Client: My minibinder covers the end of a helix, the loop after it and a second loop on a zinc/iron-chelating domain-containing protein from Bacteroidota.

The target: MQQLNVQYYRNRAYQKKKSLAAFLKKLTRKPPKDLLKQVKAADKEVWQEISCIACANCCKTMTPTWNKNEIKKVAAFVKMDYQAYYDKYITVDEDNGDLVNKSTPCQHLDLKTNLCKVYEVRPKDCKHFPHFIRKDFTDQTQVYTENLHRCPATLLLIEKLKKSVESGS

The starting binder: SALIEMYRQMFLAEVKKKGVKTPPELDEVYRPFVMEASAEMDREGVSEAESDAVIAMLRQLYEMLRSMLYQEAKANQ

In silico complex, binder last:
């Protein structure tokens, strides 16, 4: 079985951390007019090149933020009462008040297939992770900086975006 | 084994049936296919060792096909 080499991307992210963080700060101050267009092009290229199916690092090591309606949907999908699901799997993050999973790996990661058992109804935080395509992209650059060593897709996107922005294409 | 070959042929048939042209399209065929294959093998009482072997083969086949689709896309730029 061939898996995405997360350690290779992690090492590459640490090697490029300074330059990519500087790029993201500059982008926040002086975004090009067509930033969203360039982000969309980079995003398309990233997903052609890699997929999260081989990685699952965020499901193994991180937790999504939930809202109440998303908890209701997943609970219904797995045929559980809302409160029973909440009590079993959800907690409040003491630092910020967010609703998060009690533990990692995520309760819905199928360890045999490395896939999400509730993919169709996963919360927005998972569905849109790493949250590249958005009008407020530059408001998220701190998050992208923090994710460079955690998420190969984030690293690849920022690298491609830097190349695109700096070439003026 | 016969079970491994059966699932291999079923997956290839599904990829052809769906007209997969791009790596992301392959992802959308693979994900439900392997989840259903795993559930089916559990229901039929297939041993853990054999079901793991089927799943490993499907992942290897998926990764090979995904790479081929990506290289074809790059060649056509």

Consultant: That surface offers exposed backbone around Trp47 to Ile50, hydrophobic Ile53 and Leu115, and charged Lys112. The binder meets it mainly with helices 2 and 3. Every structure and binding outcome here is computed, and none is measured. Each trial is compared with the parent, the best design so far.

Client: What does Arg66Lys/Tyr70Gly do in the binder's helix 3?

Consultant: It is predicted to bind much more weakly. Arg66 hydrogen-bonds to the target backbone at Trp47, Gln48 and Ile50, while Tyr70 rests against the target's Gln48 and Glu49. Neither replacement holds a contact, and the binder sits differently.

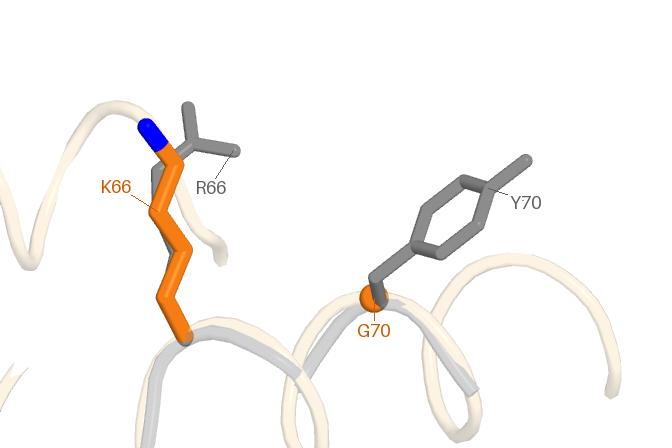
Arg66Lys/Tyr70Gly, with the old binder laid onto the new pose: old side chains are gray, new ones orange, and target residues blue, though none is close enough to draw here. In every panel, a dashed line is a polar contact in that particular model; only those that persist from model to model count as bonds in the text.

Client: And Tyr30Phe/Arg31Ile in helix 2?

Consultant: Predicted binding is about unchanged. Phe30 still meets the target's Ile53. Ile31 gives up arginine's hydrogen bond to the target's Tyr119 but touches its Ile53, Leu115 and Tyr119. The binder's Glu28 now bonds to Tyr119, perhaps compensating. The parent stays.

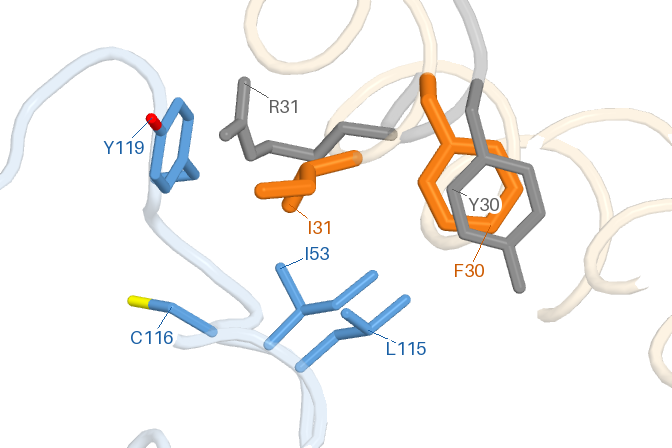
Tyr30Phe/Arg31Ile beside the target's Ile53, Leu115 and Tyr119.

Client: What about Asp52Arg/Arg59Met in helix 3?

Consultant: This pair is predicted to bind more tightly and becomes the parent. Position 59 trades a backbone hydrogen bond at the target's Thr113 for contact with its Ile53 and Ala54, nonpolar partners suited to methionine. Arg52 lies along the target's Lys112, which aspartate only grazes. Either mutation could be responsible.

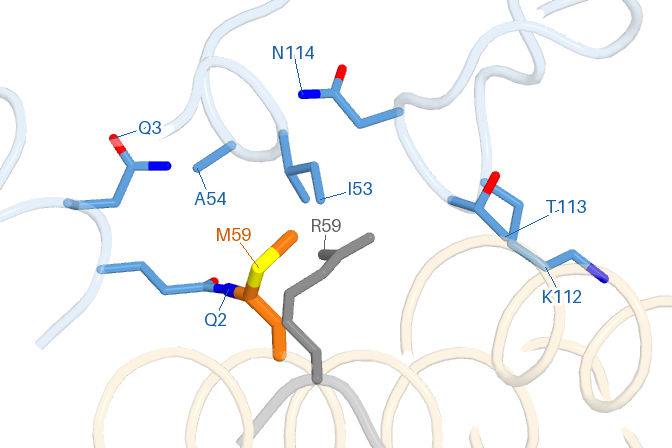
Arg59Met near the target's Ile53, Ala54 and Thr113.

Client: How does Met35Val/Met59Gln fare?

Consultant: It is predicted to bind more weakly. Met35 reaches the target's Thr113, Leu115 and Lys117, whereas the shorter valine just brushes Leu115. Polar Gln59 leaves the target's Ile53 and Ala54, so both mutations give up packing.

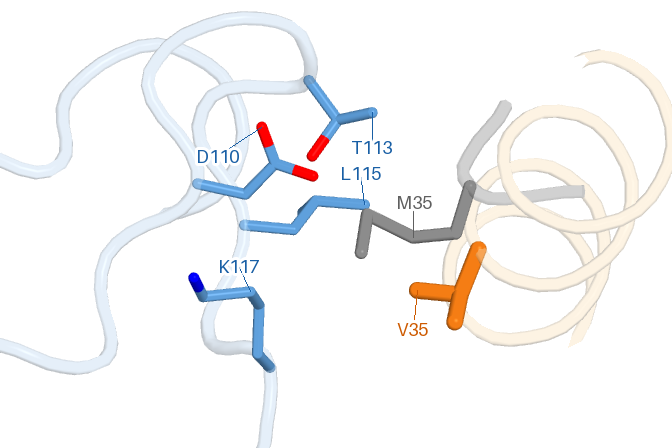
Met35Val with the target's Thr113, Leu115 and Lys117.

Client: Suppose we take Arg31Leu/Asp42Gln?

Consultant: Much weaker binding is predicted. Leu31 touches the target's Ile53, Leu115 and Tyr119 without the hydrogen bond, and neutral Gln42 loses the salt bridge to its Lys112. Since isoleucine at 31 is tolerated with similar contacts, I suspect the salt bridge, though leucine's different shape could also matter.

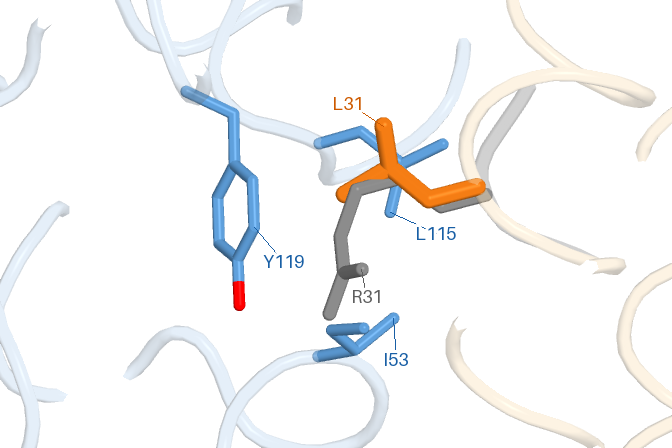
Arg31Leu beside the target's Ile53, Leu115 and Tyr119.

Client: Does Pro24Asn/Tyr62Trp change anything?

Consultant: It is predicted to bind about as tightly as the parent, which stays. Asn24 loses proline's contact with the target's Gln48. Trp62 spreads over the target's Ser51, Ile53 and Ala54 but drops tyrosine's hydrogen bond to that serine, which the binder's Asp27 picks up.

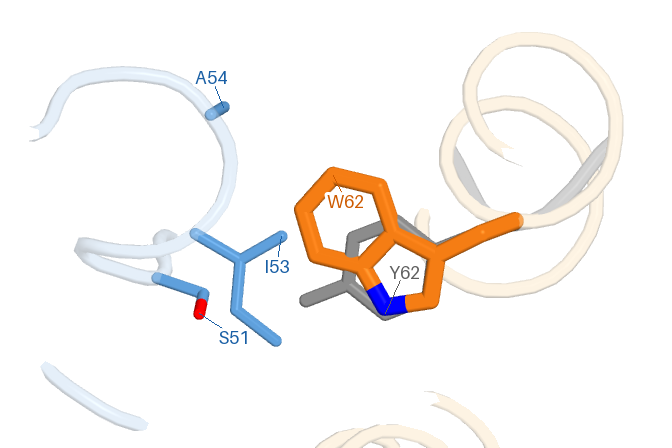
Tyr62Trp with the target's Ser51, Ile53 and Ala54.

Client: And Arg52Met/Tyr62Leu?

Consultant: Predicted binding holds level, and the parent is kept. Met52 still lies along the target's Lys112, although the binder's Glu48 loses its salt bridge there. Leu62 keeps contact with the target's Ile53, and the binder's Asp27 again bonds to the target's Ser51. Position 62 seems to accept several hydrophobic shapes.

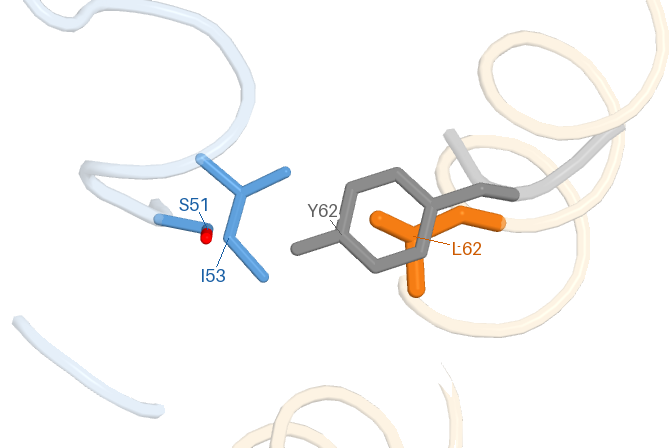
Tyr62Leu near the target's Ser51 and Ile53.

Client: What happens with Glu28Asp/Arg66Lys?

Consultant: The variant is predicted to bind more weakly. Asp28 loses only a faint touch on the target's Tyr119, but Lys66 loses all of arginine's bonds to the target backbone from Trp47 to Ile50. Charge alone is apparently insufficient: arginine's broad guanidinium group can reach several carbonyls at once.

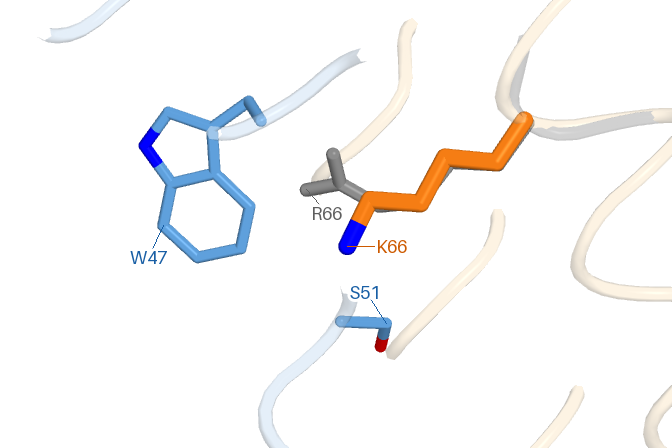
Arg66Lys near the target's Trp47 and Ser51, with the old binder laid onto the new pose.

Client: How about Ser38Glu/Arg66Val?

Consultant: It is predicted to bind far more weakly, with no reliable placement on the target, so the new contacts are unknown. Valine's side chain cannot make Arg66's hydrogen bonds. Ser38, in helix 2, only skims the target's Lys112 and Thr113, and glutamate's share of the loss is unclear.

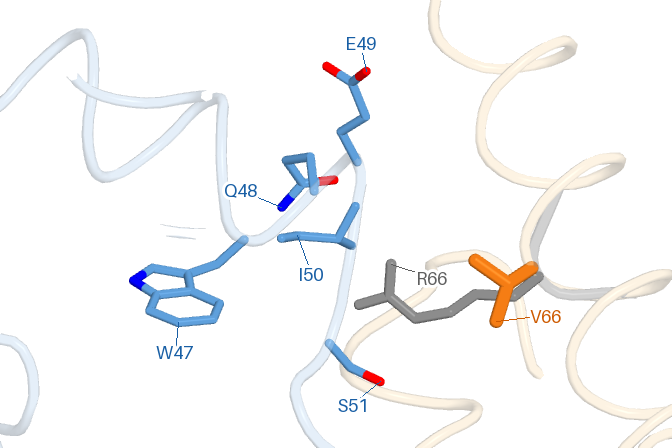
Arg66Val laid onto the earlier pose, beside the target's Trp47 to Ser51.

Client: And Ser38Asn/Glu63Met?

Consultant: Tighter binding is predicted, making this the new parent. Asn38 reaches farther than serine, hydrogen-bonding to the target's Lys112 and nestling against Thr113. Met63 settles against the target's Gln3 and Ala54, where glutamate makes little contact. Both plausibly help, even though the binder's Met35 loses its contacts.

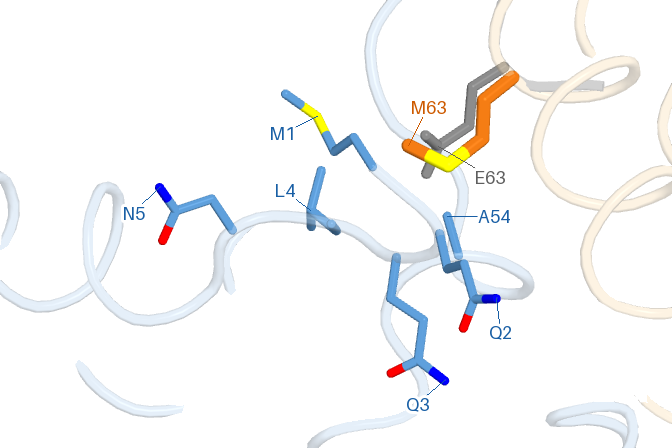
Glu63Met with the target's Met1 to Asn5 and Ala54.

Client: What of Arg31Glu/Ile55Val?

Consultant: That is predicted to bind much more weakly. Glu31 loses the target's Tyr119 and puts a short acidic side chain against its Ile53 and Leu115, probably a poor match. Val55 keeps isoleucine's target partners, Lys112 and Thr113.

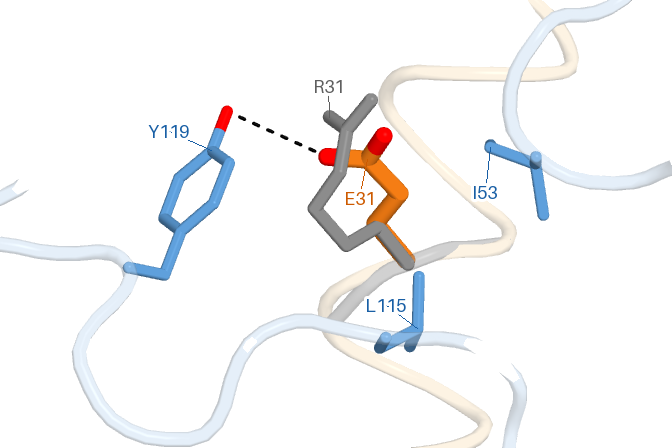
Arg31Glu with the target's Ile53, Leu115 and Tyr119.

Client: Where does Asn38Val/Arg66Gln land?

Consultant: Far below the parent in predicted binding. Val38 cannot hydrogen-bond to the target's Lys112, and the binder's Ser51 loses its bond there too. Gln66, shorter than arginine and neutral, holds no lasting contact. Both ends of the interface lose hydrogen bonds.

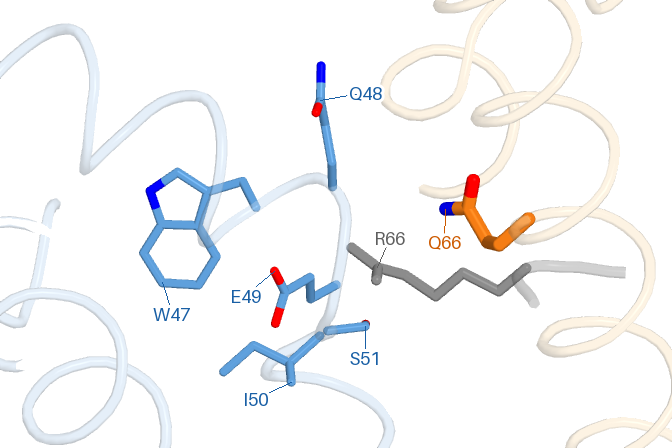
Arg66Gln beside the target's Trp47 to Ser51.

Client: What about Arg52Tyr/Met63Glu?

Consultant: It is predicted to bind more weakly. Tyr52 still touches the target's Lys112, but Glu63 only grazes its Gln3 and Ala54, and the binder's Met59 also loses Ala54. That suggests a preference for nonpolar contact here, although tyrosine may contribute.

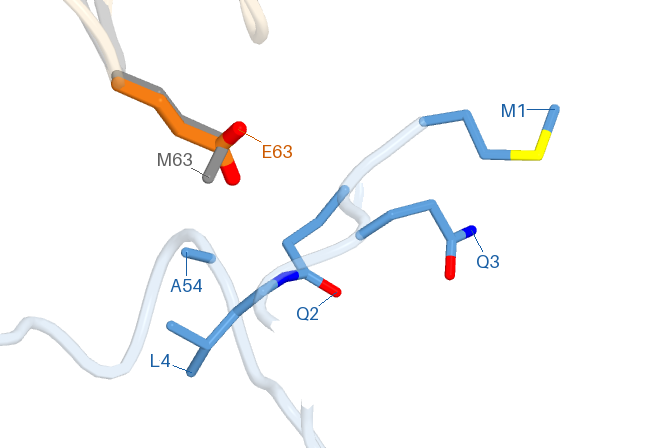
Met63Glu with the target's Met1 to Leu4 and Ala54.

Client: And Pro23His/Val34Tyr?

Consultant: Predicted binding is far weaker, and the binder finds no dependable position. In the parent, Pro23 sits in a loop against the target's Gln48, and Val34 fits against its Thr113 and Leu115. Tyrosine may be too bulky there, or losing proline may loosen the loop.

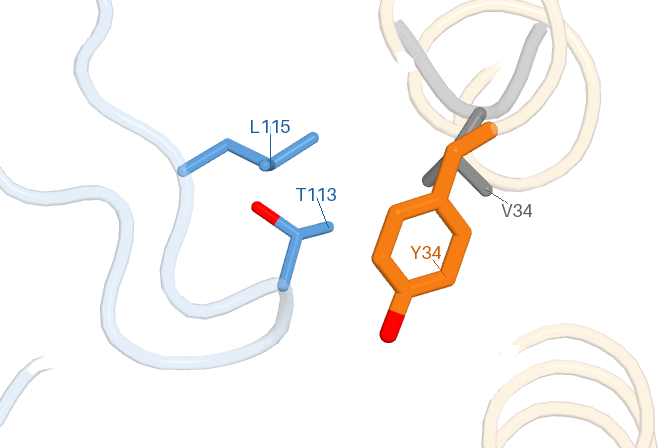
Val34Tyr near the target's Thr113 and Leu115.

Client: How does Arg31Glu/Arg52Ile do?

Consultant: It is predicted to bind much more weakly. Glu31 loses contact with the target's Ile53 and the hydrogen bond to its Tyr119, while the binder's Met59 slips off Ile53 and Ala54. Ile52 still meets the target's Lys112. Glutamate at 31 now appears in two large losses, making it the likelier cause.

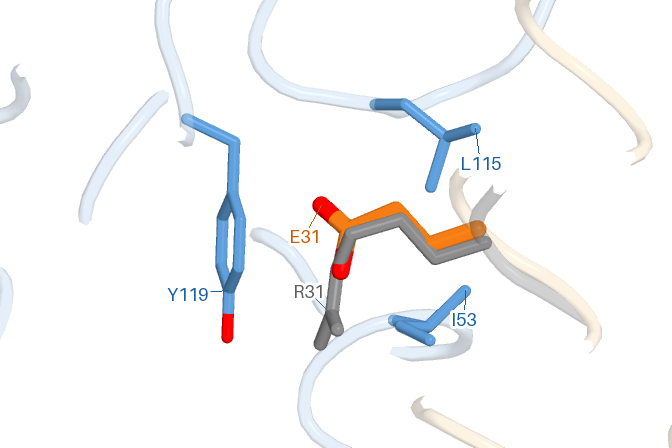
Arg31Glu beside the target's Ile53, Leu115 and Tyr119.

Client: And Asn38Ser/Arg52Tyr?

Consultant: Weaker binding is predicted. Ser38 gives up asparagine's hydrogen bond to the target's Lys112, while Tyr52 keeps touching that lysine. This fits a role for Asn38, but tyrosine is present in both this loss and the Met63Glu one, so neither reversion is isolated.

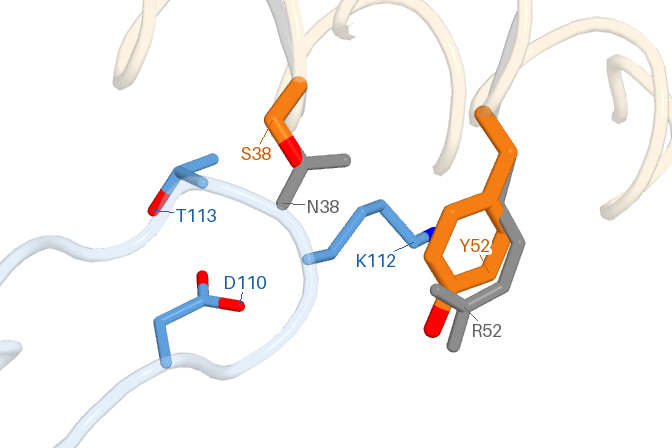
Asn38Ser/Arg52Tyr with the target's Asp110, Lys112 and Thr113.

Client: What does Met59Glu/Tyr70Arg give?

Consultant: It is predicted to bind far more weakly. Arg70 keeps tyrosine's target partners and forms a salt bridge with Glu49, but Glu59 abandons the target's Ile53 and Ala54. As with glutamine at 59, lost hydrophobic packing is a likely explanation.

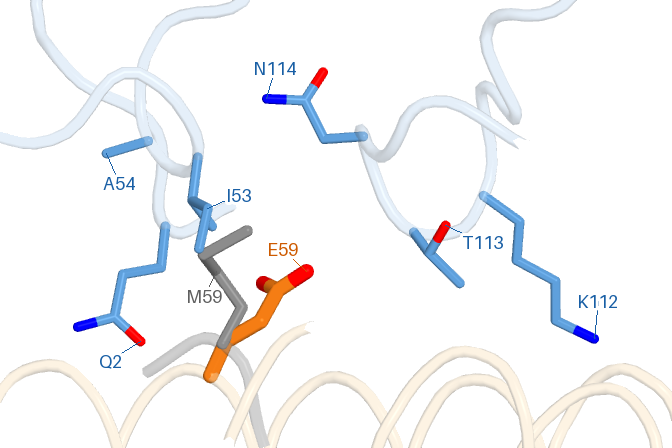
Met59Glu near the target's Gln2, Ile53, Ala54 and Thr113.

Client: Which design is best overall?

Consultant: The one carrying Ser38Asn/Asp52Arg/Arg59Met/Glu63Met. It is predicted to bind much more tightly than the start, with a confidently modelled interface.

Its sequence: SALIEMYRQMFLAEVKKKGVKTPPELDEVYRPFVMEANAEMDREGVSEAESRAVIAMLMQLYMMLRSMLYQEAKANQ

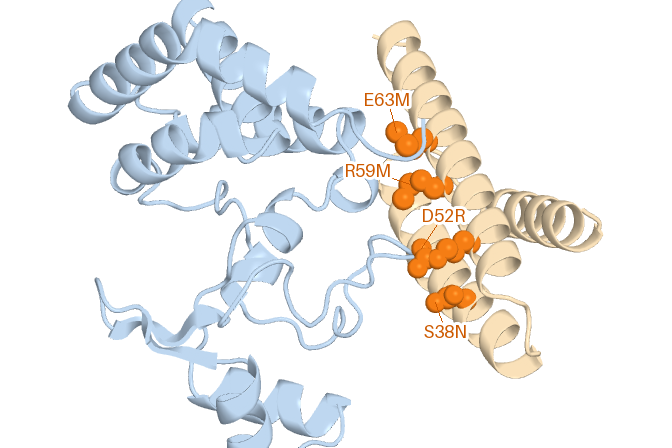
The final complex, with the target pale blue, the binder pale orange and side chains that differ from the start as orange spheres.

Client: So what does this target want from a binder?

Consultant: The predictions favor three features, all inferred from paired mutations. The first is arginine at binder position 66, bonding to the target backbone around Trp47 to Ile50, with Tyr70 alongside. The second is hydrophobic cover for the target's Ile53 and Ala54, from methionines at 59 and 63 and tyrosine, tryptophan or leucine at 62. The third is polar partners for the target's Lys112, notably the binder's Asn38 and probably Asp42.

Nearby, they favor arginine or isoleucine at binder position 31, facing the target's Leu115 and Tyr119, and a compact valine at 34. They argue against replacing Arg66, even with lysine, against glutamate at 31, 59 or 63 and glutamine at 59, and more tentatively against tyrosine at 34 or 52.